# Reshaping a nanobody against an ABM domain-containing protein

The starting design is a nanobody that sits against a mostly helical surface of an ABM domain-containing protein, using all three CDRs and part of its framework. All structures and binding effects described here are computed, not measured.

Target sequence: MWAVTRSIKFQNKLAKEAIINALKSRSKDMFQDGDMIIRAFTNVTENSIEIFHLFKNKEYVNKQRAGWTNQFWQDIREMGGTVSFTEGECEVEYSPRIDLKDFSKIE

Starting nanobody: QVQLQESGGGLVQPGGSLRLSCAASGFVSSLESMRWYRQAPGEEREFVAFIFLKNSLSNYADSVKGRFTISRDNGKNTLYLQMNSLKPEDTAVYFCVARHSPGSPSWGQGTQVTVSS

Numbering is sequential along each chain and follows no antibody scheme. The target's acidic D75 and E78 form the polar centre: binder R35 makes salt bridges to both, R99 and S33 engage D75, and Y37, F47 and N59 meet E78. Binder F50, F52 and L57 gather around target M79, while in CDR3, S101 reaches target R26 and P105 rests on target Q71. Each trial is compared with the parent, the best design so far.

## Trial 1: S33D/R35D/F52Y

S33D/R35D/F52Y is expected to hurt badly, leaving no reliable pose. Aspartates replace a hydrogen-bond partner of target D75 and the arginine bridging D75 and E78, so charge repulsion is a likely cause. F52Y also brings a hydroxyl toward nonpolar target A18 and M79.

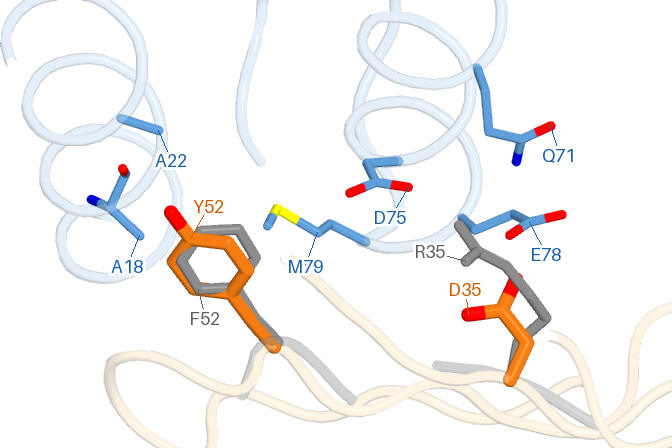
F52Y and R35D laid onto the parent's pose near target A18, D75, E78 and M79, with old side chains gray, new ones orange and target residues blue. Here and below, any dashes link polar atoms that lie close in one sampled model; only those that persist from model to model count as bonds in the text.

## Trial 2: S33L/L57I/N59G

S33L/L57I/N59G should hurt greatly, and the nanobody cannot be placed with confidence. Leucine cannot keep the serine's hydrogen bond to target D75, isoleucine reshapes the contact with L14, A15 and M79, and glycine removes a side chain beside E78's backbone. Any of these could contribute.

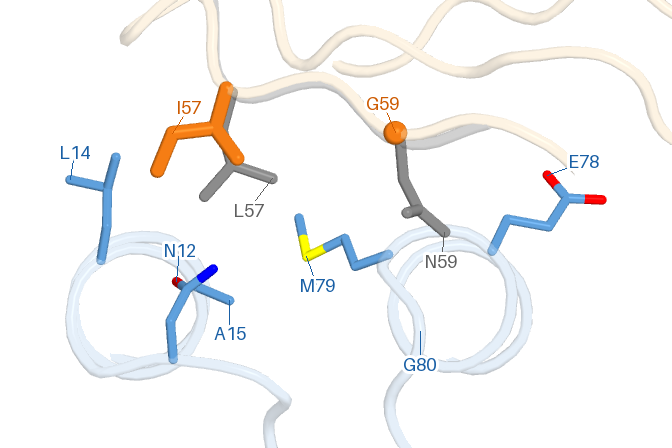
L57I and N59G on the parent's pose, near target L14, A15, E78 and M79.

## Trial 3: S33M/S101Q

The prediction for S33M/S101Q is that it hurts severely. Two small serines, hydrogen-bonded to target D75 and R26 respectively, give way to longer side chains. With no dependable pose, the cause stays unclear.

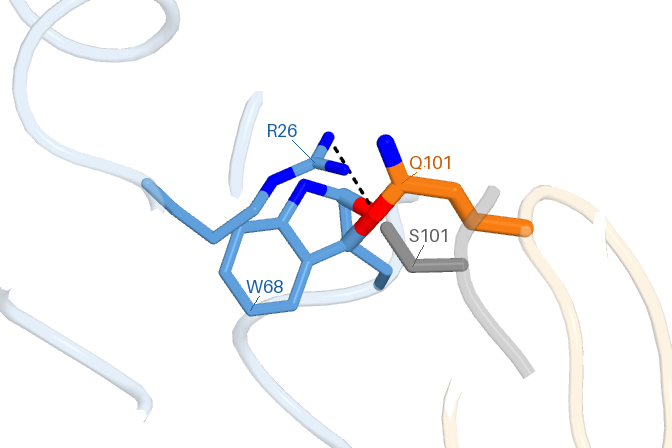
S101Q with target R26 and W68.

## Trial 4: H100R/S101M

H100R/S101M is expected to hurt a great deal, and its placement is uncertain. Binder H100 has no stable contact, but arginine there adds positive charge beside the residue that meets target R26. Repulsion is possible, though inseparable from the loss of the S101 hydroxyl.

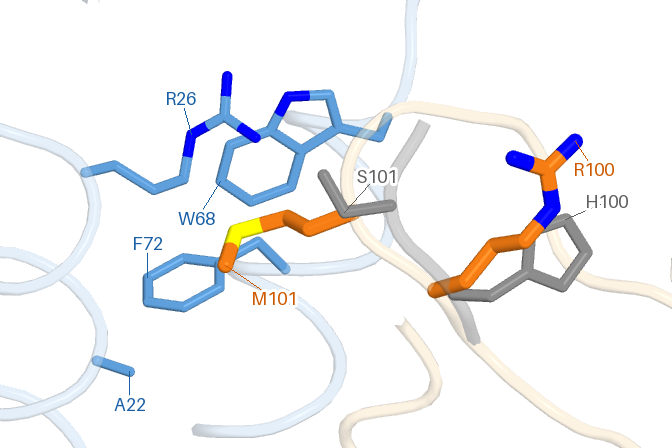
S101M and H100R on the parent's pose, near target A22, R26, W68 and F72.

## Trial 5: F50L/S101A/G103W

Together, F50L/S101A/G103W should hurt sharply, and no convincing complex emerges. Leucine removes the ring lying on target D75, E78 and M79, alanine drops the hydroxyl near R26, and tryptophan replaces a noncontacting glycine that may give CDR3 useful flexibility.

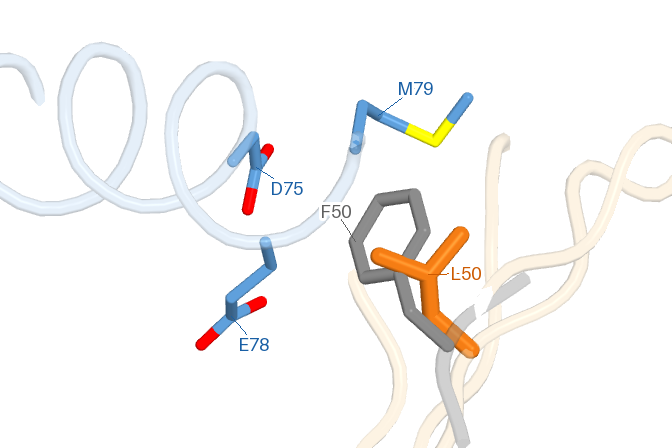
F50L with target D75, E78 and M79.

## Trial 6: F52G/N55L/N59L

F52G/N55L/N59L is predicted to hurt heavily, with the pose unresolved. Glycine strips a ring from target A18 and M79, and N59L replaces the residue hydrogen-bonded to E78's backbone. Leucine at 55, where asparagine only grazes target L14 and A18, apparently cannot compensate.

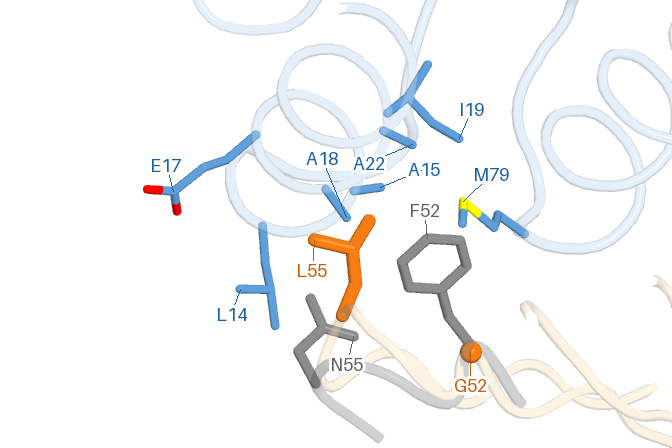
N55L and F52G on the parent's pose, near target L14, A18 and M79.

## Trial 7: P102F

P102F is expected to help, and it becomes the parent. The proline has no lasting contact, whereas phenylalanine brushes target W68. Binder S101 loses a hydrogen bond to target R26, although its backbone makes one. An aromatic neighbour plausibly suits W68, but so light a touch hardly explains the gain.

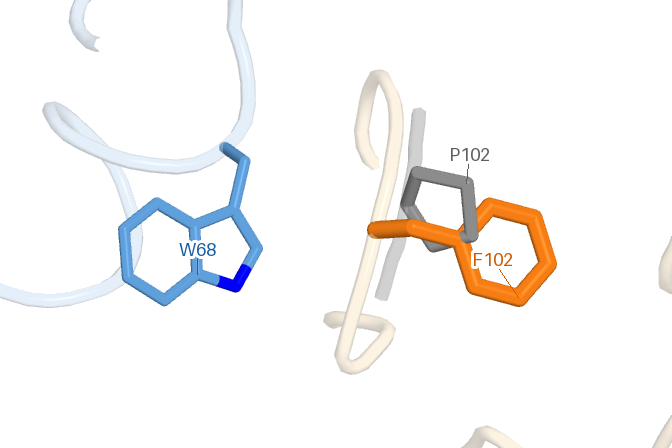
P102F with target W68.

## Trial 8: F50Y/R99G

F50Y/R99G should hurt badly and gives no trustworthy pose. Glycine removes a salt bridge to target D75 and packing on Q71 and F72, while tyrosine adds a hydroxyl to the ring against D75, E78 and M79. Both could be costly.

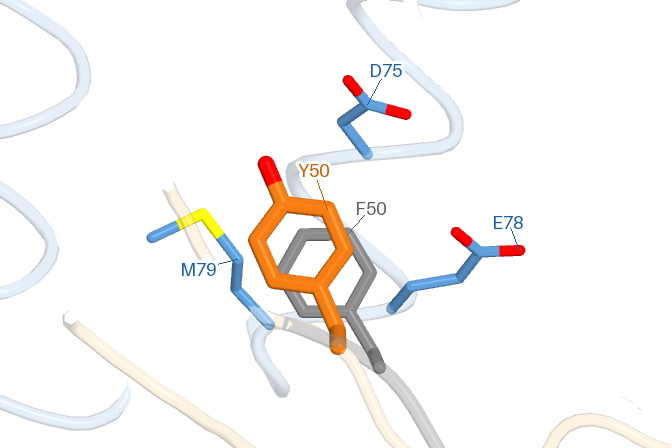
F50Y with target D75, E78 and M79.

## Trial 9: S33G/F52Q

Pairing S33G with F52Q is expected to hurt severely, leaving the placement in doubt. The hydroxyl bonded to target D75 disappears, and a polar amide replaces the ring on A18 and M79, probably a poor match for that greasy patch.

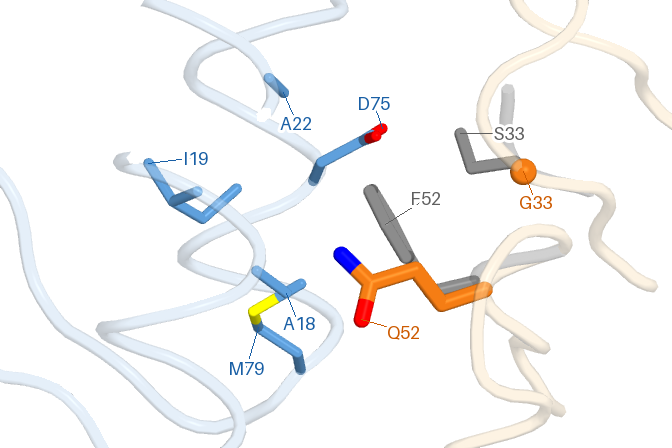
F52Q and S33G on the parent's pose, near target A18, D75 and M79.

## Trial 10: F50M

F50M alone is predicted to hurt greatly, with no reliable pose. Methionine is still hydrophobic, so the surface formed by target D75, E78 and M79 seems to need the shape of phenylalanine's flat, rigid ring.

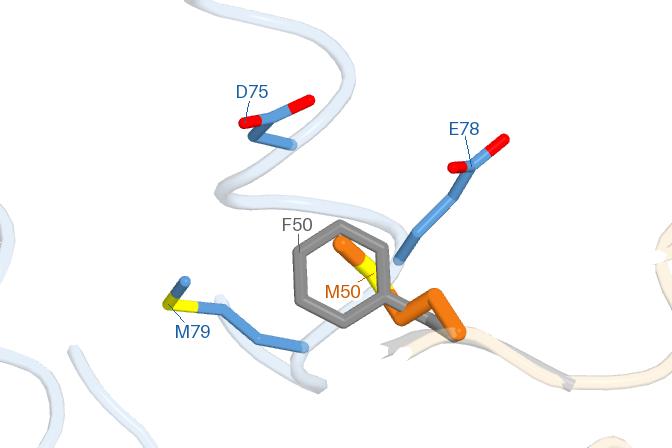
F50M on the parent's pose, near target D75, E78 and M79.

## Trial 11: S58T/S101M/P105L

S58T/S101M/P105L should help, and all three replacements carry forward. Position 58 still has no stable contact, M101 trades a backbone hydrogen bond to target R26 for a glancing touch, and L105 rests on Q71 as the proline does. These contacts do not account for the gain, but S101M, also present in trial 4, is evidently acceptable here.

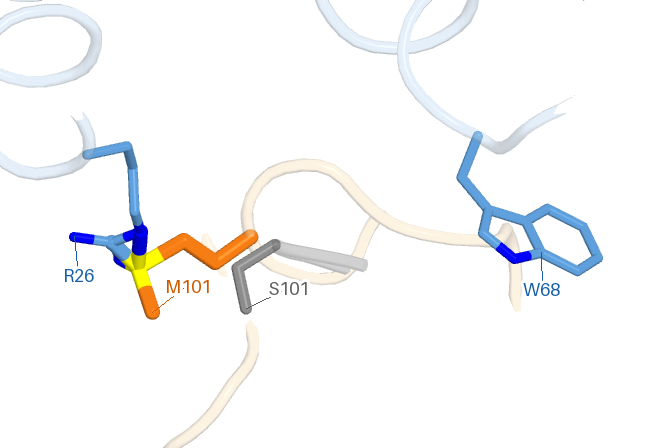
S101M with target R26 and W68.

## Trial 12: S33F/N55I

S33F/N55I is expected to help and gives the next parent. F33 exchanges the hydrogen bond to target D75 for packing on I19, D75 and M79, while I55 settles on target L14 and A15, where asparagine only skims L14 and A18. Better hydrophobic coverage is the likely benefit, though neither replacement is tested alone.

Other contacts shift too. Binder F52 gains target I19, L57 moves from target L14 to Q11, and the T58 backbone hydrogen-bonds to Q11. Binder E32 loses a salt bridge to target R26, and F50 leaves D75.

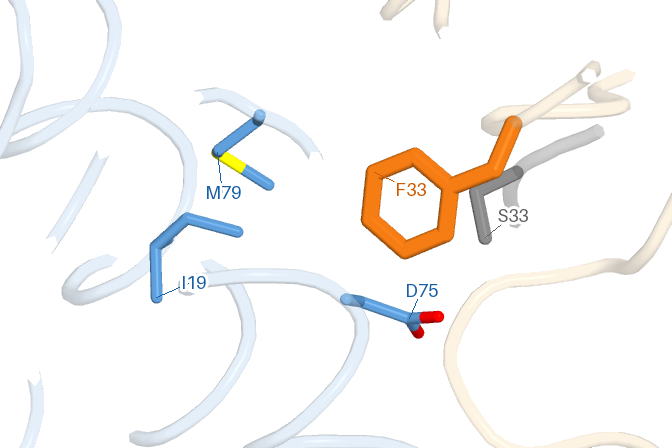
S33F with target I19, D75 and M79.

## Trial 13: V28T

V28T is expected to be about neutral, so the parent stays. Neither valine nor the similarly shaped threonine makes lasting contact with the target from this CDR1 position.

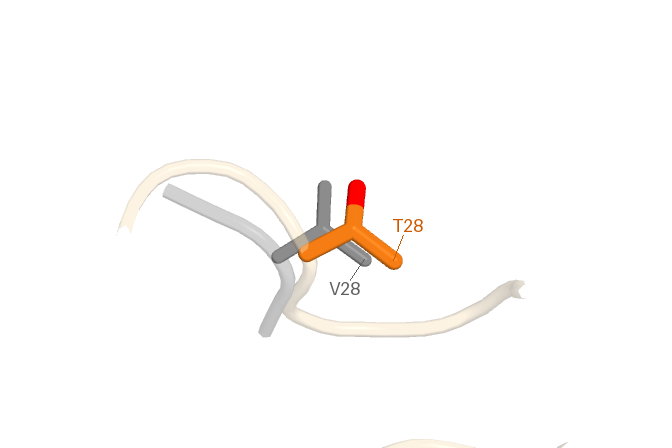
V28T, with no target residue close enough to draw.

## Trial 14: F50S/N59V

F50S/N59V should hurt heavily, and the pose becomes uncertain. Serine can hardly cover target E78 and M79 as the ring does. Valine replaces an asparagine that hydrogen-bonds to E78's backbone and lies against E78, M79 and G80, so both replacements probably weaken the same patch.

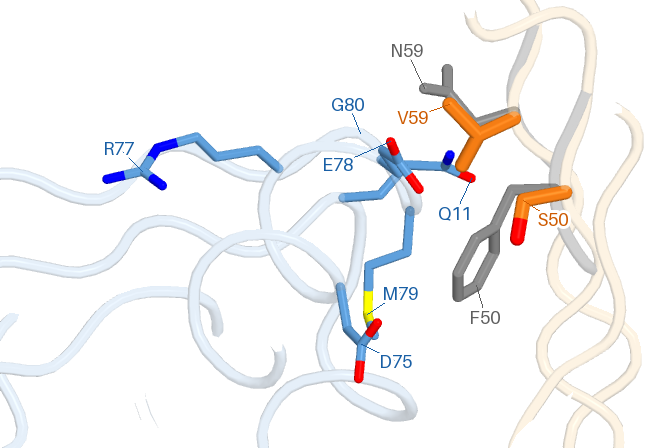
N59V and F50S on the parent's pose, near target E78, M79 and G80.

## Trial 15: I55R/M101L/F102P

I55R/M101L/F102P is expected to hurt sharply. In the current parent, M101 lies against target I19, A22 and F72, and F102 spans A22, L23, R26, W68 and F72, both more engaged than when introduced. L101 merely grazes A22, F72 and D75, and P102 keeps only R26 and W68.

In CDR2, R55 gives up target L14 and A15 for faint contact with A18 and N21, F52 loses I19 and M79, and T58 loses its bond to Q11. The widespread loss of nonpolar packing probably explains the result.

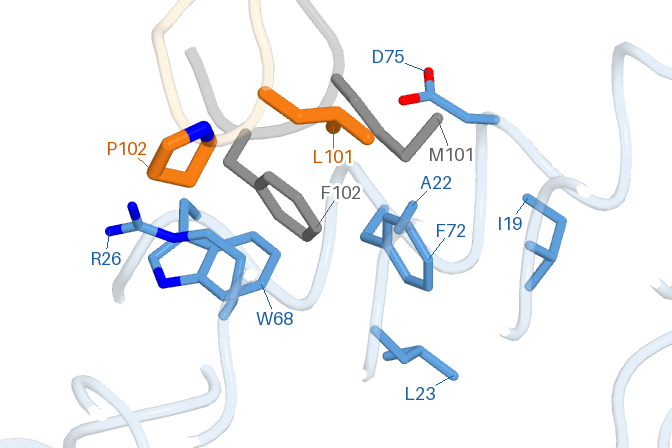
F102P and M101L with target I19, A22, L23, R26, W68 and F72.

## Trial 16: F50I

F50I is predicted to hurt. Isoleucine still meets target E78 and M79, but binder Y37 and N59 lose their packing on E78, and T58 its bond to target Q11. The ring may therefore help seat the surrounding interface.

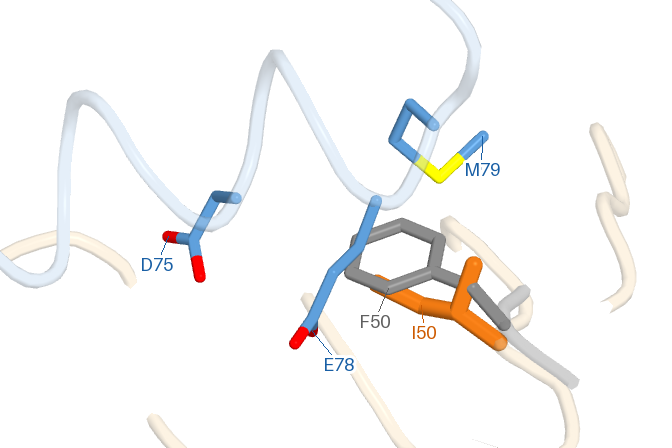
F50I with target D75, E78 and M79.

## Trial 17: F50W/F102I/L105R

In combination, F50W/F102I/L105R should hurt severely, with no credible placement. Tryptophan may crowd target E78 and M79, isoleucine removes the ring beside W68 and F72, and arginine puts charge where leucine meets Q71. Their effects cannot be separated.

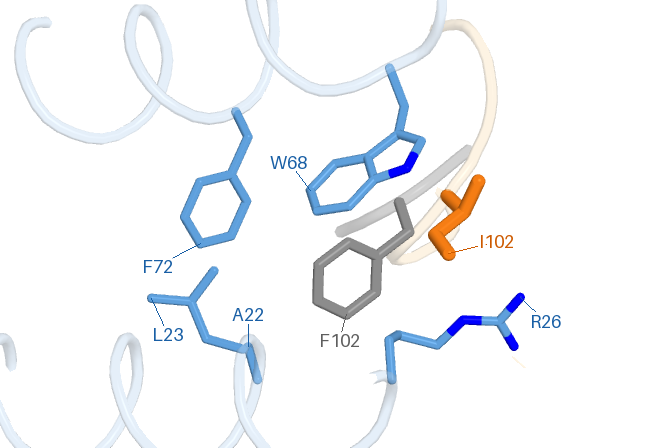
F102I with target A22, L23, R26, W68 and F72.

## Trial 18: N59K/R99G

N59K/R99G is expected to hurt badly, leaving the pose unresolved. It replaces the asparagine bonded to target E78's backbone and, as in trial 8, deletes a salt bridge to D75. A positive charge at 59 apparently does not make up for these losses.

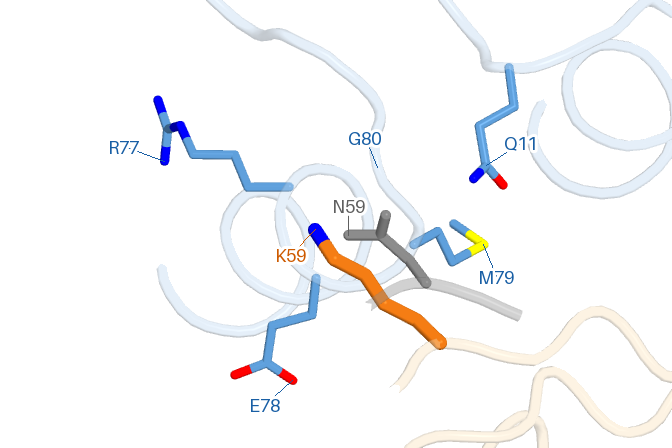
N59K with target Q11, R77, E78, M79 and G80.

## The final design: S33F/N55I/S58T/S101M/P102F/P105L

The best design comes from trial 12 and includes the replacements from trials 7 and 11. It is predicted to bind far better than the start, with moderate confidence in the modelled interface.

Final nanobody: QVQLQESGGGLVQPGGSLRLSCAASGFVSSLEFMRWYRQAPGEEREFVAFIFLKISLTNYADSVKGRFTISRDNGKNTLYLQMNSLKPEDTAVYFCVARHMFGSLSWGQGTQVTVSS

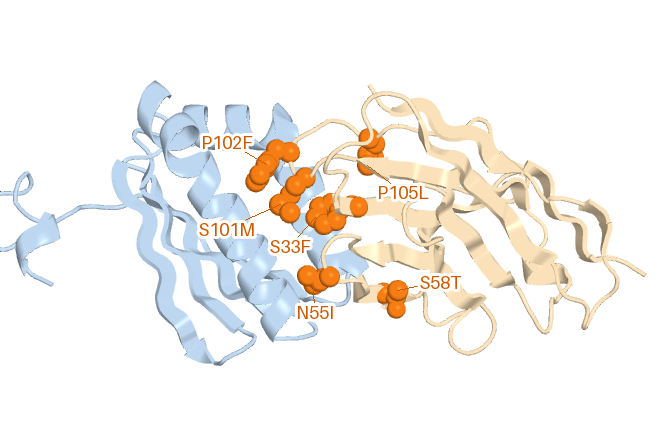
The final complex, with the target pale blue, the binder pale orange and side chains that differ from the start as orange spheres.

## What this target wants

The predictions favor a charged, polar centre flanked by hydrophobic packing. Binder R35 and R99 complement the target's D75 and E78 pair, supported by Y37, F47 and N59. Phenylalanine at 50 is the clearest side-chain preference, since methionine and isoleucine are each expected to hurt on their own.

Around that centre, the favored design puts phenylalanines at 33 and 52 against target I19 and M79, isoleucine at 55 against L14 and A15, and leucine at 57 against Q11 and M79. In CDR3, M101 and F102 cover the patch around target A22, W68 and F72, and L105 meets Q71. Only F102 has its predicted benefit isolated.

The predictions argue against acids facing D75 and E78, glycine at 99, small or polar substitutes for the CDR2 rings, and replacing N59, though these warnings all rest on combined replacements.